Antibody side chains at the surface of an Aha1-like protein

The target is an Activator of Hsp90 ATPase homologue 1/2-like C-terminal domain-containing protein. Its binding site spans strands, loops and helices, and mixes aromatic and other nonpolar side chains with charges of both signs. The binder is an antibody Fv with a heavy and a light chain, each numbered sequentially rather than by an antibody convention. Every structure, gain and loss described here is a computational estimate, not a measurement.

Target sequence: MEHEKKEITVKVQVNLSPHIVWEYWTDPEHIVNWNCASDDWHTPTAVNDLQQGGWFRWRMEAKDRSAGFDFEGRYDEIVPNEKIIYTMADGRRVKILFTNVDNNTLITETFDTETLNPADMQRAGWQAILDRFKYYVELNEK

Starting antibody: VH: QVQLVQSGAEVKKPGSSVKVSCKASGGTSSIPDIHWVRQAPGQGLEWIGRITQFFYIINYNQKFKGRATITADKSTSTAYMELSSLRSEDTAVYYCARYDVSGKNSLAYWGQGTLVTVSS VL: QIQLTQSPSSLSASVGDRVTITCSASSSIEYLYWYQQKPGKAPKAWIYYTNKLLSGVPSRFSGSGSGTDYTLTISSLQPEDFATYYCQQSFFGTWTFGGGTKVEIK

Predicted structure:
Amino acid sequence: MEHEKKEITVKVQVNLSPHIVWEYWTDPEHIVNWNCASDDWHTPTAVNDLQQGGWFRWRMEAKDRSAGFDFEGRYDEIVPNEKIIYTMADGRRVKILFTNVDNNTLITETFDTETLNPADMQRAGWQAILDRFKYYVELNEK
Amino acid sequence: QVQLVQSGAEVKKPGSSVKVSCKASGGTSSIPDIHWVRQAPGQGLEWIGRITQFFYIINYNQKFKGRATITADKSTSTAYMELSSLRSEDTAVYYCARYDVSGKNSLAYWGQGTLVTVSS
Amino acid sequence: QIQLTQSPSSLSASVGDRVTITCSASSSIEYLYWYQQKPGKAPKAWIYYTNKLLSGVPSRFSGSGSGTDYTLTISSLQPEDFATYYCQQSFFGTWTFGGGTKVEIK
């Protein structure tokens, strides 16, 4: 049976300019504060070599110590303040667009799906991380 | 503590396939991150692949890519490893294992092992 | 994939000896892990992040190294240290083990 590859897109509008949003999205000192889908998880460390061909490694752990792993990827394309494309360690691609909308930022994140979880569950998890990013940036830029 | 319980020993003919199961028991219904490692008699450890709980990332040792298939069933808290096109050199004990967060990427919990014997 | 080469493949030493095992990677890695395995048993995690001992590991064990070259040292060998030791790395989703070093006590 031919394997059908599917994509899911999640989005959020952040009430700050793309330049500010880009700094929060890409700086490891910020990544460790927003990169989680719920309060049950945290990202204790992040390494981010932000350039084409560079790689990132974000350590993600459940706070109850029941699970953890290194989330890793390699950057395929970087257009500052506009676009990031990376490939996860298992070959799934992610495309992130930072679109200027009246001096605010629409973040659009399109990712290749996996086959273990239902699409709705995957969408909800990725959307939750985006929503937490919005909250974090807007709180810190008050 | 979560225990990892594997399916029983199997004897297989060359050219066939084997599917080994690994059930997590002792507290959670979700699949923890699971690694598969084998050890042929008198030989060293050989990593086959892994599946992660978060993002459900699956990676394989290049040696086994195309022959090994790792899957999971969340409803039964069971991970599976299937190895196809078996040869006599695939005779080994097959382990499932998972790490504990305090050891980062070290494998702290191991199943009891499943002996797979490939003979004509 | 990154390959790990352990040396020596085996050694015999006396109680009280200092024992050093090496693990060389085919390309630079960030962290190395060590396992102890006794005959008929599953491996036990022993050292993580190159030099950090897991709980219950005696202080006579230490790890060191960076880049491609790593070592496991037992400062004063004890009878219970008879085992095979494996190094392991995990980079970019791919894990590899070294070939193992069998330590035999005279």

Each candidate is compared with the parent sequence, the best design up to that point.

The first candidate carries heavy p.Phe54Leu in CDR-H2, where phenylalanine rests against target Trp41, Met60 and Phe69. Predicted affinity is much higher, and the edit enters the parent sequence. Leucine keeps the same partners, while heavy Ile57 gains contact with target Phe71. A smaller nonpolar side chain may let the loop settle more closely into this hydrophobic patch.

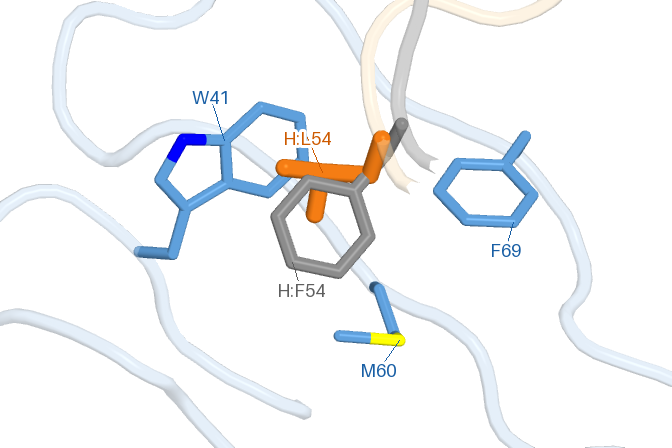
Heavy p.Phe54Leu, with the old side chain gray, the new one orange, and target Trp41, Met60 and Phe69 blue. Each close-up shows one of several predicted models, with close polar atoms joined by dashes; the text goes by what most predictions agree on, which may be fewer bonds.

In CDR-L3, light p.Phe91Asp replaces a ring that lies against target Trp55. The result is a large predicted loss. Aspartate gives up the tryptophan and only grazes target Glu72. Despite added contacts elsewhere, trading aromatic packing for a negative charge near another acid is probably costly.

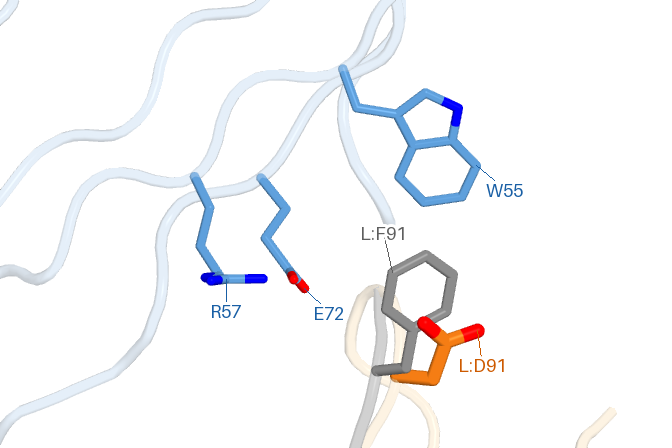
Light p.Phe91Asp beside target Trp55, Arg57 and Glu72.

Heavy p.Tyr56Gly changes a CDR-H2 residue that contacts target Glu114, Leu116 and Asn117. Predicted affinity is lower. Glycine makes only glancing contact, and although its neighbours find some new partners, heavy Leu54 loses target Phe69 and heavy Phe55 loses target Phe71 and Trp126. The tyrosine seems both to supply surface of its own and to help position the loop.

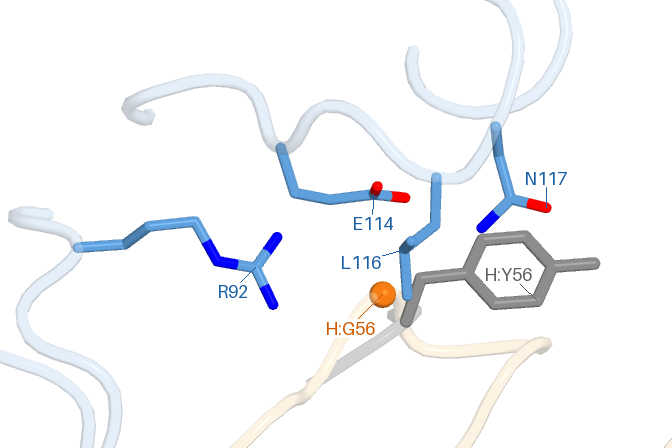
Heavy p.Tyr56Gly with target Arg92, Glu114, Leu116 and Asn117.

Next door, heavy p.Ile57Gln alters a side chain nestled among target Phe69, Phe71, Met88 and Asp90. This candidate shows a large predicted loss. The complex cannot be modelled reliably, so the new contacts are unknown. A plausible explanation is that an amide must shed water to enter this mostly nonpolar patch and finds few hydrogen bonds in return.

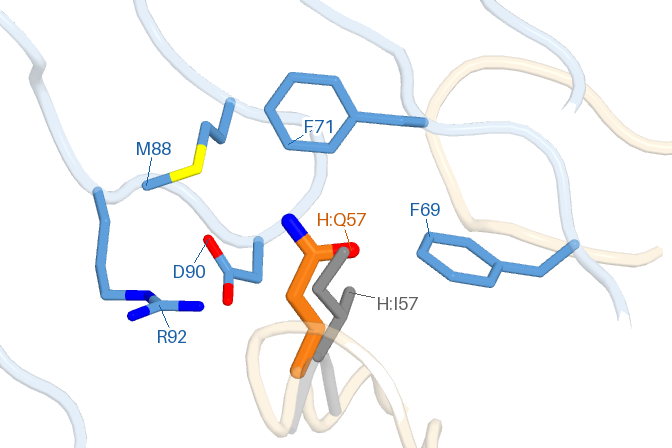
Heavy p.Ile57Gln with target Phe69, Phe71, Met88, Asp90 and Arg92.

Heavy p.Tyr56Lys puts a flexible, positive side chain in place of the ring touching target Glu114, Leu116 and Asn117. Predicted affinity is much lower, and no dependable binding arrangement emerges. Together with the glycine result, this suggests that the broad face of tyrosine matters here. A nearby glutamate is not enough to make a site suitable for lysine.

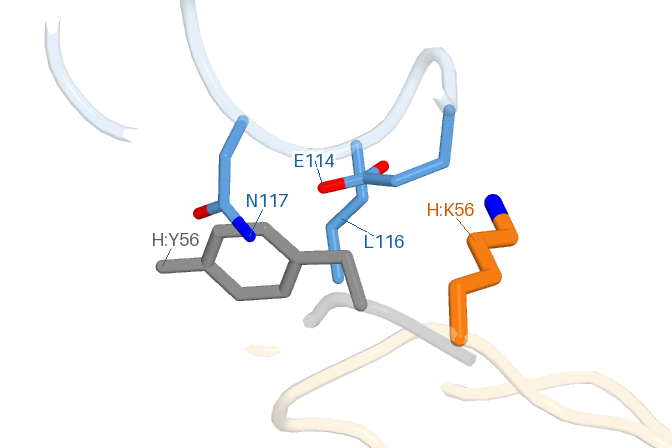
Heavy p.Tyr56Lys with target Glu114, Leu116 and Asn117.

Light p.Glu30Asp + p.Phe91Pro changes a CDR-L1 glutamate that forms a salt bridge with target Arg57, along with the ring on target Trp55. The pair brings a large predicted loss and leaves the antibody's placement uncertain. Aspartate has a shorter reach, and proline both removes the aromatic group and constrains the backbone. Either could contribute, but this candidate cannot separate them.

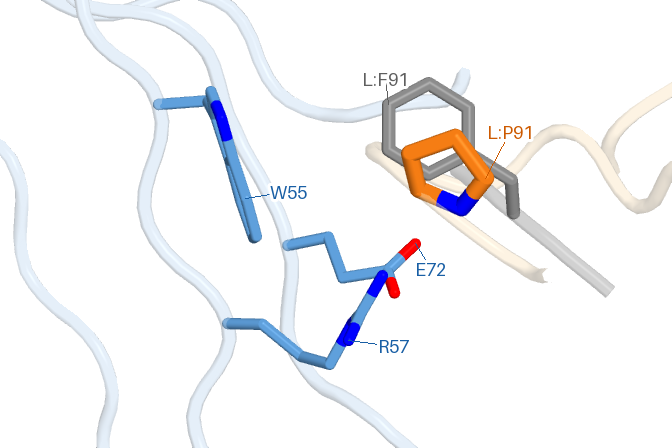
Light p.Phe91Pro with target Trp55, Arg57 and Glu72.

In CDR-H3, heavy p.Tyr99Glu replaces a tyrosine lying against target Gly68. There is a predicted gain, and Glu99 joins Leu54 in the heavy chain of the parent sequence. The glutamate forms a salt bridge with target Arg59. Pairing these opposite charges is apparently worth more than laying a ring against glycine, which offers only backbone.

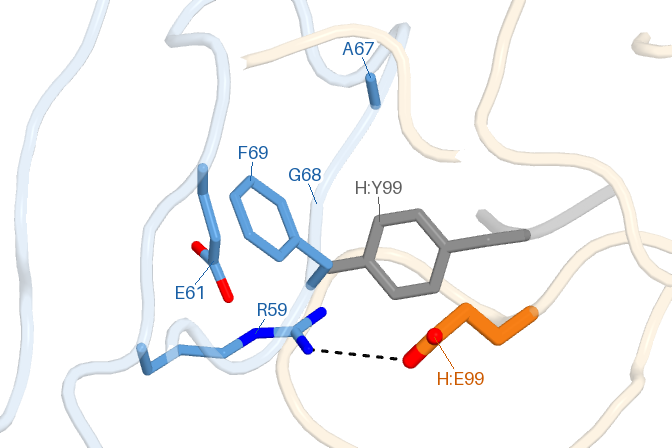
Heavy p.Tyr99Glu among target Arg59, Glu61, Ala67, Gly68 and Phe69.

Heavy p.Asn59Tyr acts on a CDR-H2 asparagine that hydrogen bonds to the backbone of target Ala89. Predicted affinity falls sharply. Tyrosine still touches that alanine, but the hydrogen bond is gone, and light Phe92 loses contact with target Arg74. The compact amide probably supplies a geometry that the ring cannot reproduce, and the extra bulk may disturb the adjacent light chain.

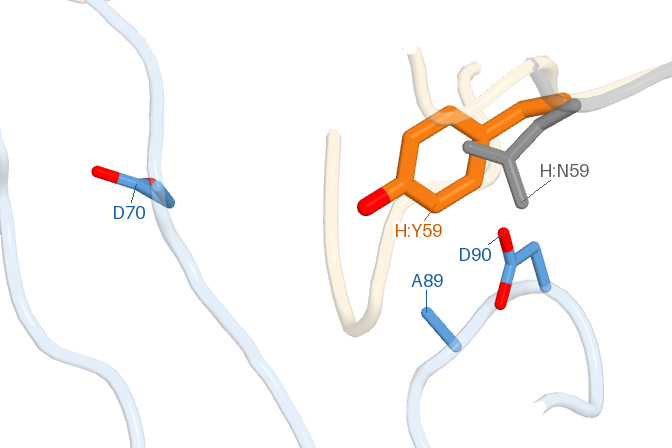
Heavy p.Asn59Tyr near target Asp70, Ala89 and Asp90.

Heavy p.Ile58His + p.Gly103Glu spans two loops. The CDR-H2 isoleucine merely brushes target Asp90 and Leu116, while the CDR-H3 glycine makes a backbone hydrogen bond to target Glu61. The outcome is a predicted loss. Histidine remains peripheral, the new glutamate holds no lasting contact, and heavy Lys104 lies close to the likewise positive target Arg59. The missing hydrogen bond and charge repulsion are possible causes, though neither edit is tested alone.

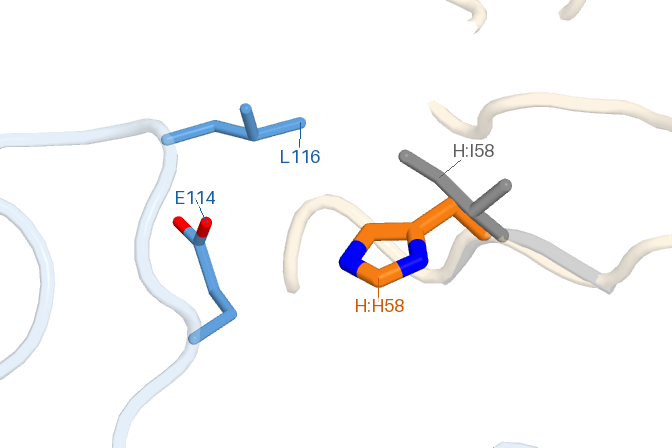
Heavy p.Ile58His beside target Glu114 and Leu116.

Light p.Phe91Leu exchanges the ring on target Trp55 for a smaller, branched hydrocarbon. Predicted affinity is far lower. Leucine only skims target Arg57 and Glu72, and light Phe92 loses its packing against target Glu72, Gly73 and Ala89. Hydrophobicity alone seems insufficient: the ring may be needed to reach the tryptophan and support its neighbour. The exchange that helps at heavy position 54 does not transfer to this environment.

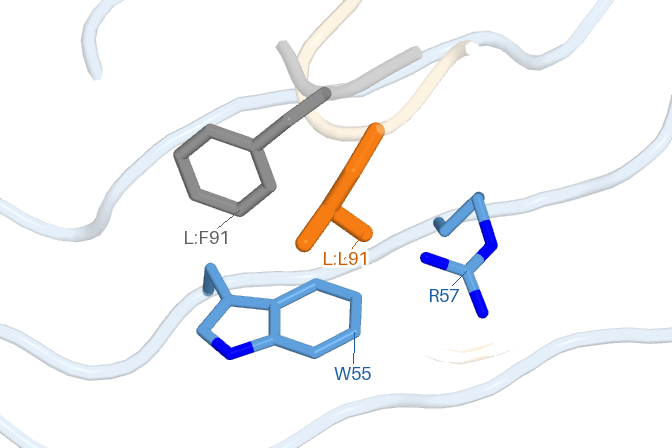
Light p.Phe91Leu near target Trp55 and Arg57.

Heavy p.Thr28Ile + p.Ile34Val edits CDR-H1, where the threonine touches target Asp64 and the original isoleucine has no persistent target contact. Predicted affinity is higher, and both edits pass into the parent sequence. Heavy Ile28 only brushes target Asp64 and Ser66, and heavy Val34 has no regular partner on the target. Elsewhere, heavy Asp100 gains a salt bridge with target Arg65, although heavy Lys104 approaches the like charge of target Arg59. The edited residues' own contacts do not explain the gain. An indirect adjustment of CDR-H3 is possible, and neither edit can be credited separately.

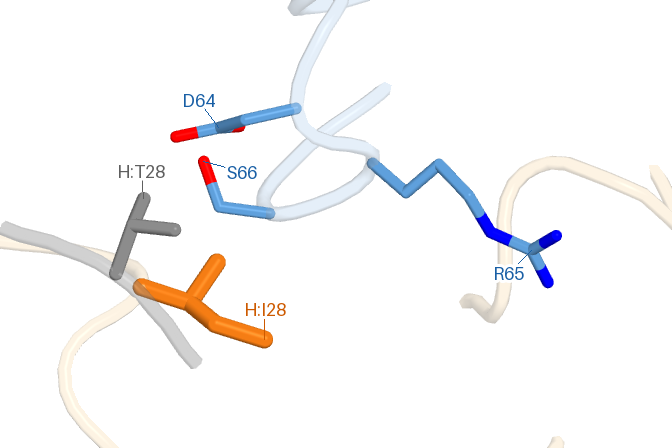
Heavy p.Thr28Ile with target Asp64, Arg65 and Ser66.

Heavy p.Val101Tyr enlarges a CDR-H3 side chain that sits against target Glu61, Arg65 and Ala67. A large predicted loss follows. Tyrosine extends along the target loop from Arg65 to Gly68, and heavy Gly103 gains a backbone hydrogen bond to target Glu61. However, heavy Gln53 loses target Trp41, and heavy Phe55 loses target Phe71 and Ile129. Bulk in CDR-H3 may shift the antibody enough to loosen the packing of CDR-H2.

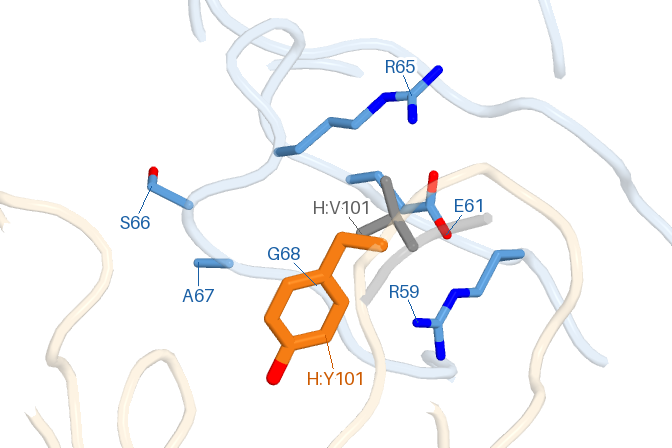
Heavy p.Val101Tyr among target Arg59, Glu61, Arg65, Ser66, Ala67 and Gly68.

Heavy p.Asp100Glu adds one methylene to the CDR-H3 acid paired with target Arg65. This candidate has lower predicted affinity. The salt bridge survives and heavy Lys74, in the framework, gains a hydrogen bond to target Asn117, but heavy Gln53, Phe55 and Tyr56 lose contact with target Trp41, Ile129 and Asn117, respectively. Maintaining the bridge with a longer side chain may displace other parts of the interface.

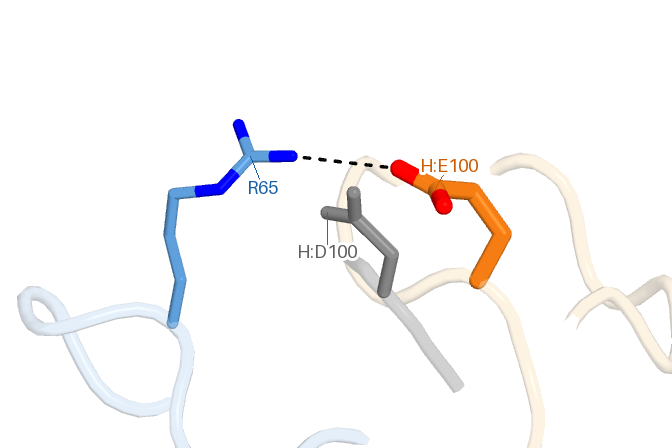
Heavy p.Asp100Glu beside target Arg65.

Heavy p.Leu54Phe restores the starting residue where leucine contacts target Trp41, Met60 and Phe69. The result is a predicted loss. Phenylalanine keeps these partners and also reaches target Ile129, but the bridge between heavy Asp100 and target Arg65 disappears. Leucine is thus preferred in both backgrounds, perhaps because accommodating the ring compromises the fit elsewhere.

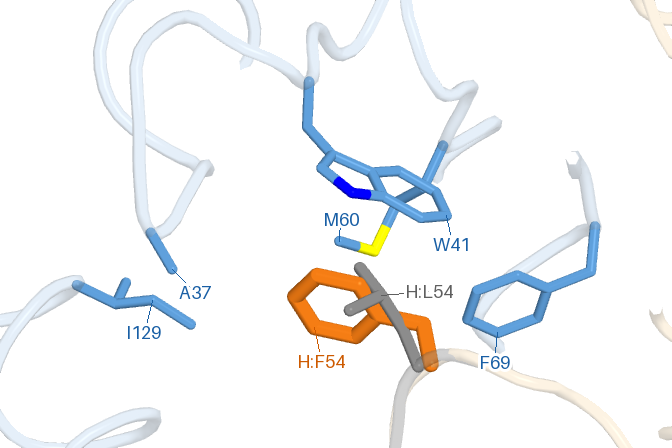
Heavy p.Leu54Phe with target Ala37, Trp41, Met60, Phe69 and Ile129.

Light p.Phe91Lys introduces a positive charge where phenylalanine meets target Trp55. Predicted affinity is much lower. Lysine makes only marginal contact with target Arg57 and Glu72, light Phe92 stops resting against that glutamate, and heavy Gln53 loses target Trp41. Acidic, aliphatic and basic replacements all give large predicted losses here, which points to the missing aromatic contact as the common cause.

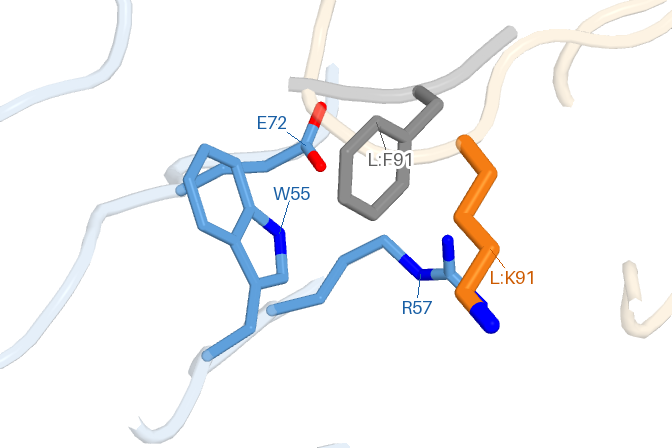
Light p.Phe91Lys near target Trp55, Arg57 and Glu72.

Heavy p.Asp33Ile + p.Lys104Thr replaces two charged residues. The CDR-H1 aspartate touches target Ala67, while the CDR-H3 lysine lies against the positive target Arg59 and forms a salt bridge with target Glu61. The predicted loss is large, and the modelled complex is too uncertain to reveal new contacts. Threonine would relieve the repulsion but also forfeit the bridge, and isoleucine may fit poorly beside the target loop. Their separate effects remain unknown.

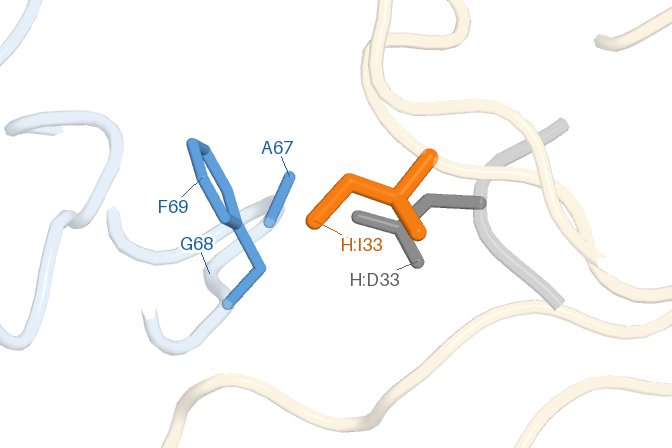
Heavy p.Asp33Ile with target Ala67, Gly68 and Phe69.

The best design in the series carries heavy p.Thr28Ile + p.Ile34Val + p.Phe54Leu + p.Tyr99Glu and an unchanged light chain. Its predicted affinity is much higher than that of the starting antibody, and its interface is modelled with confidence.

Final antibody: VH: QVQLVQSGAEVKKPGSSVKVSCKASGGISSIPDVHWVRQAPGQGLEWIGRITQLFYIINYNQKFKGRATITADKSTSTAYMELSSLRSEDTAVYYCAREDVSGKNSLAYWGQGTLVTVSS VL: QIQLTQSPSSLSASVGDRVTITCSASSSIEYLYWYQQKPGKAPKAWIYYTNKLLSGVPSRFSGSGSGTDYTLTISSLQPEDFATYYCQQSFFGTWTFGGGTKVEIK

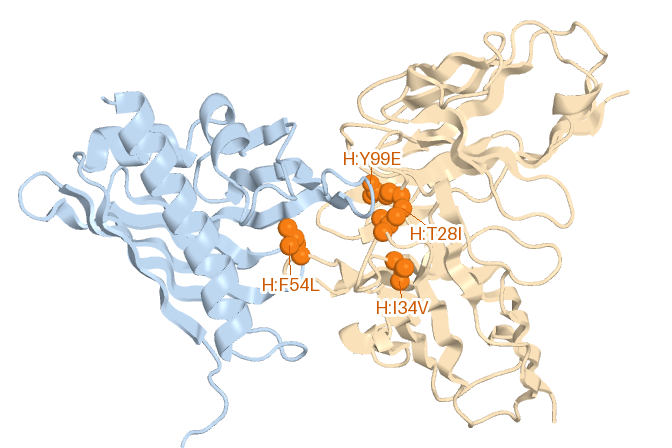
The whole final complex, with the target pale blue, the binder pale orange and side chains that differ from the start as orange spheres.

Against this target, the predictions favor a closely fitted, largely hydrophobic CDR-H2. Heavy Leu54, Phe55 and Ile57 cover the patch around target Trp41, Met60, Phe69, Phe71 and Met88, with leucine preferred to phenylalanine at heavy 54. Beside them, heavy 56 is best served by tyrosine and heavy 59 by an asparagine that bonds to the target backbone. On the light chain, they favor aromatic Phe91 against target Trp55, with light Phe92 spread over the neighbouring strand and light Glu30 paired with target Arg57.

In CDR-H3, they favor matched charge and reach: heavy Glu99 for target Arg59, the shorter heavy Asp100 for target Arg65, and a compact valine at heavy 101. Heavy Ile28 and Val34 are supported only as a pair. The changes to avoid, on these predictions, are removing the ring at light 91 or heavy 56, placing a polar amide at heavy 57, and adding bulk at heavy 54, 59, 100 or 101, even when the larger residue keeps or extends its own contacts.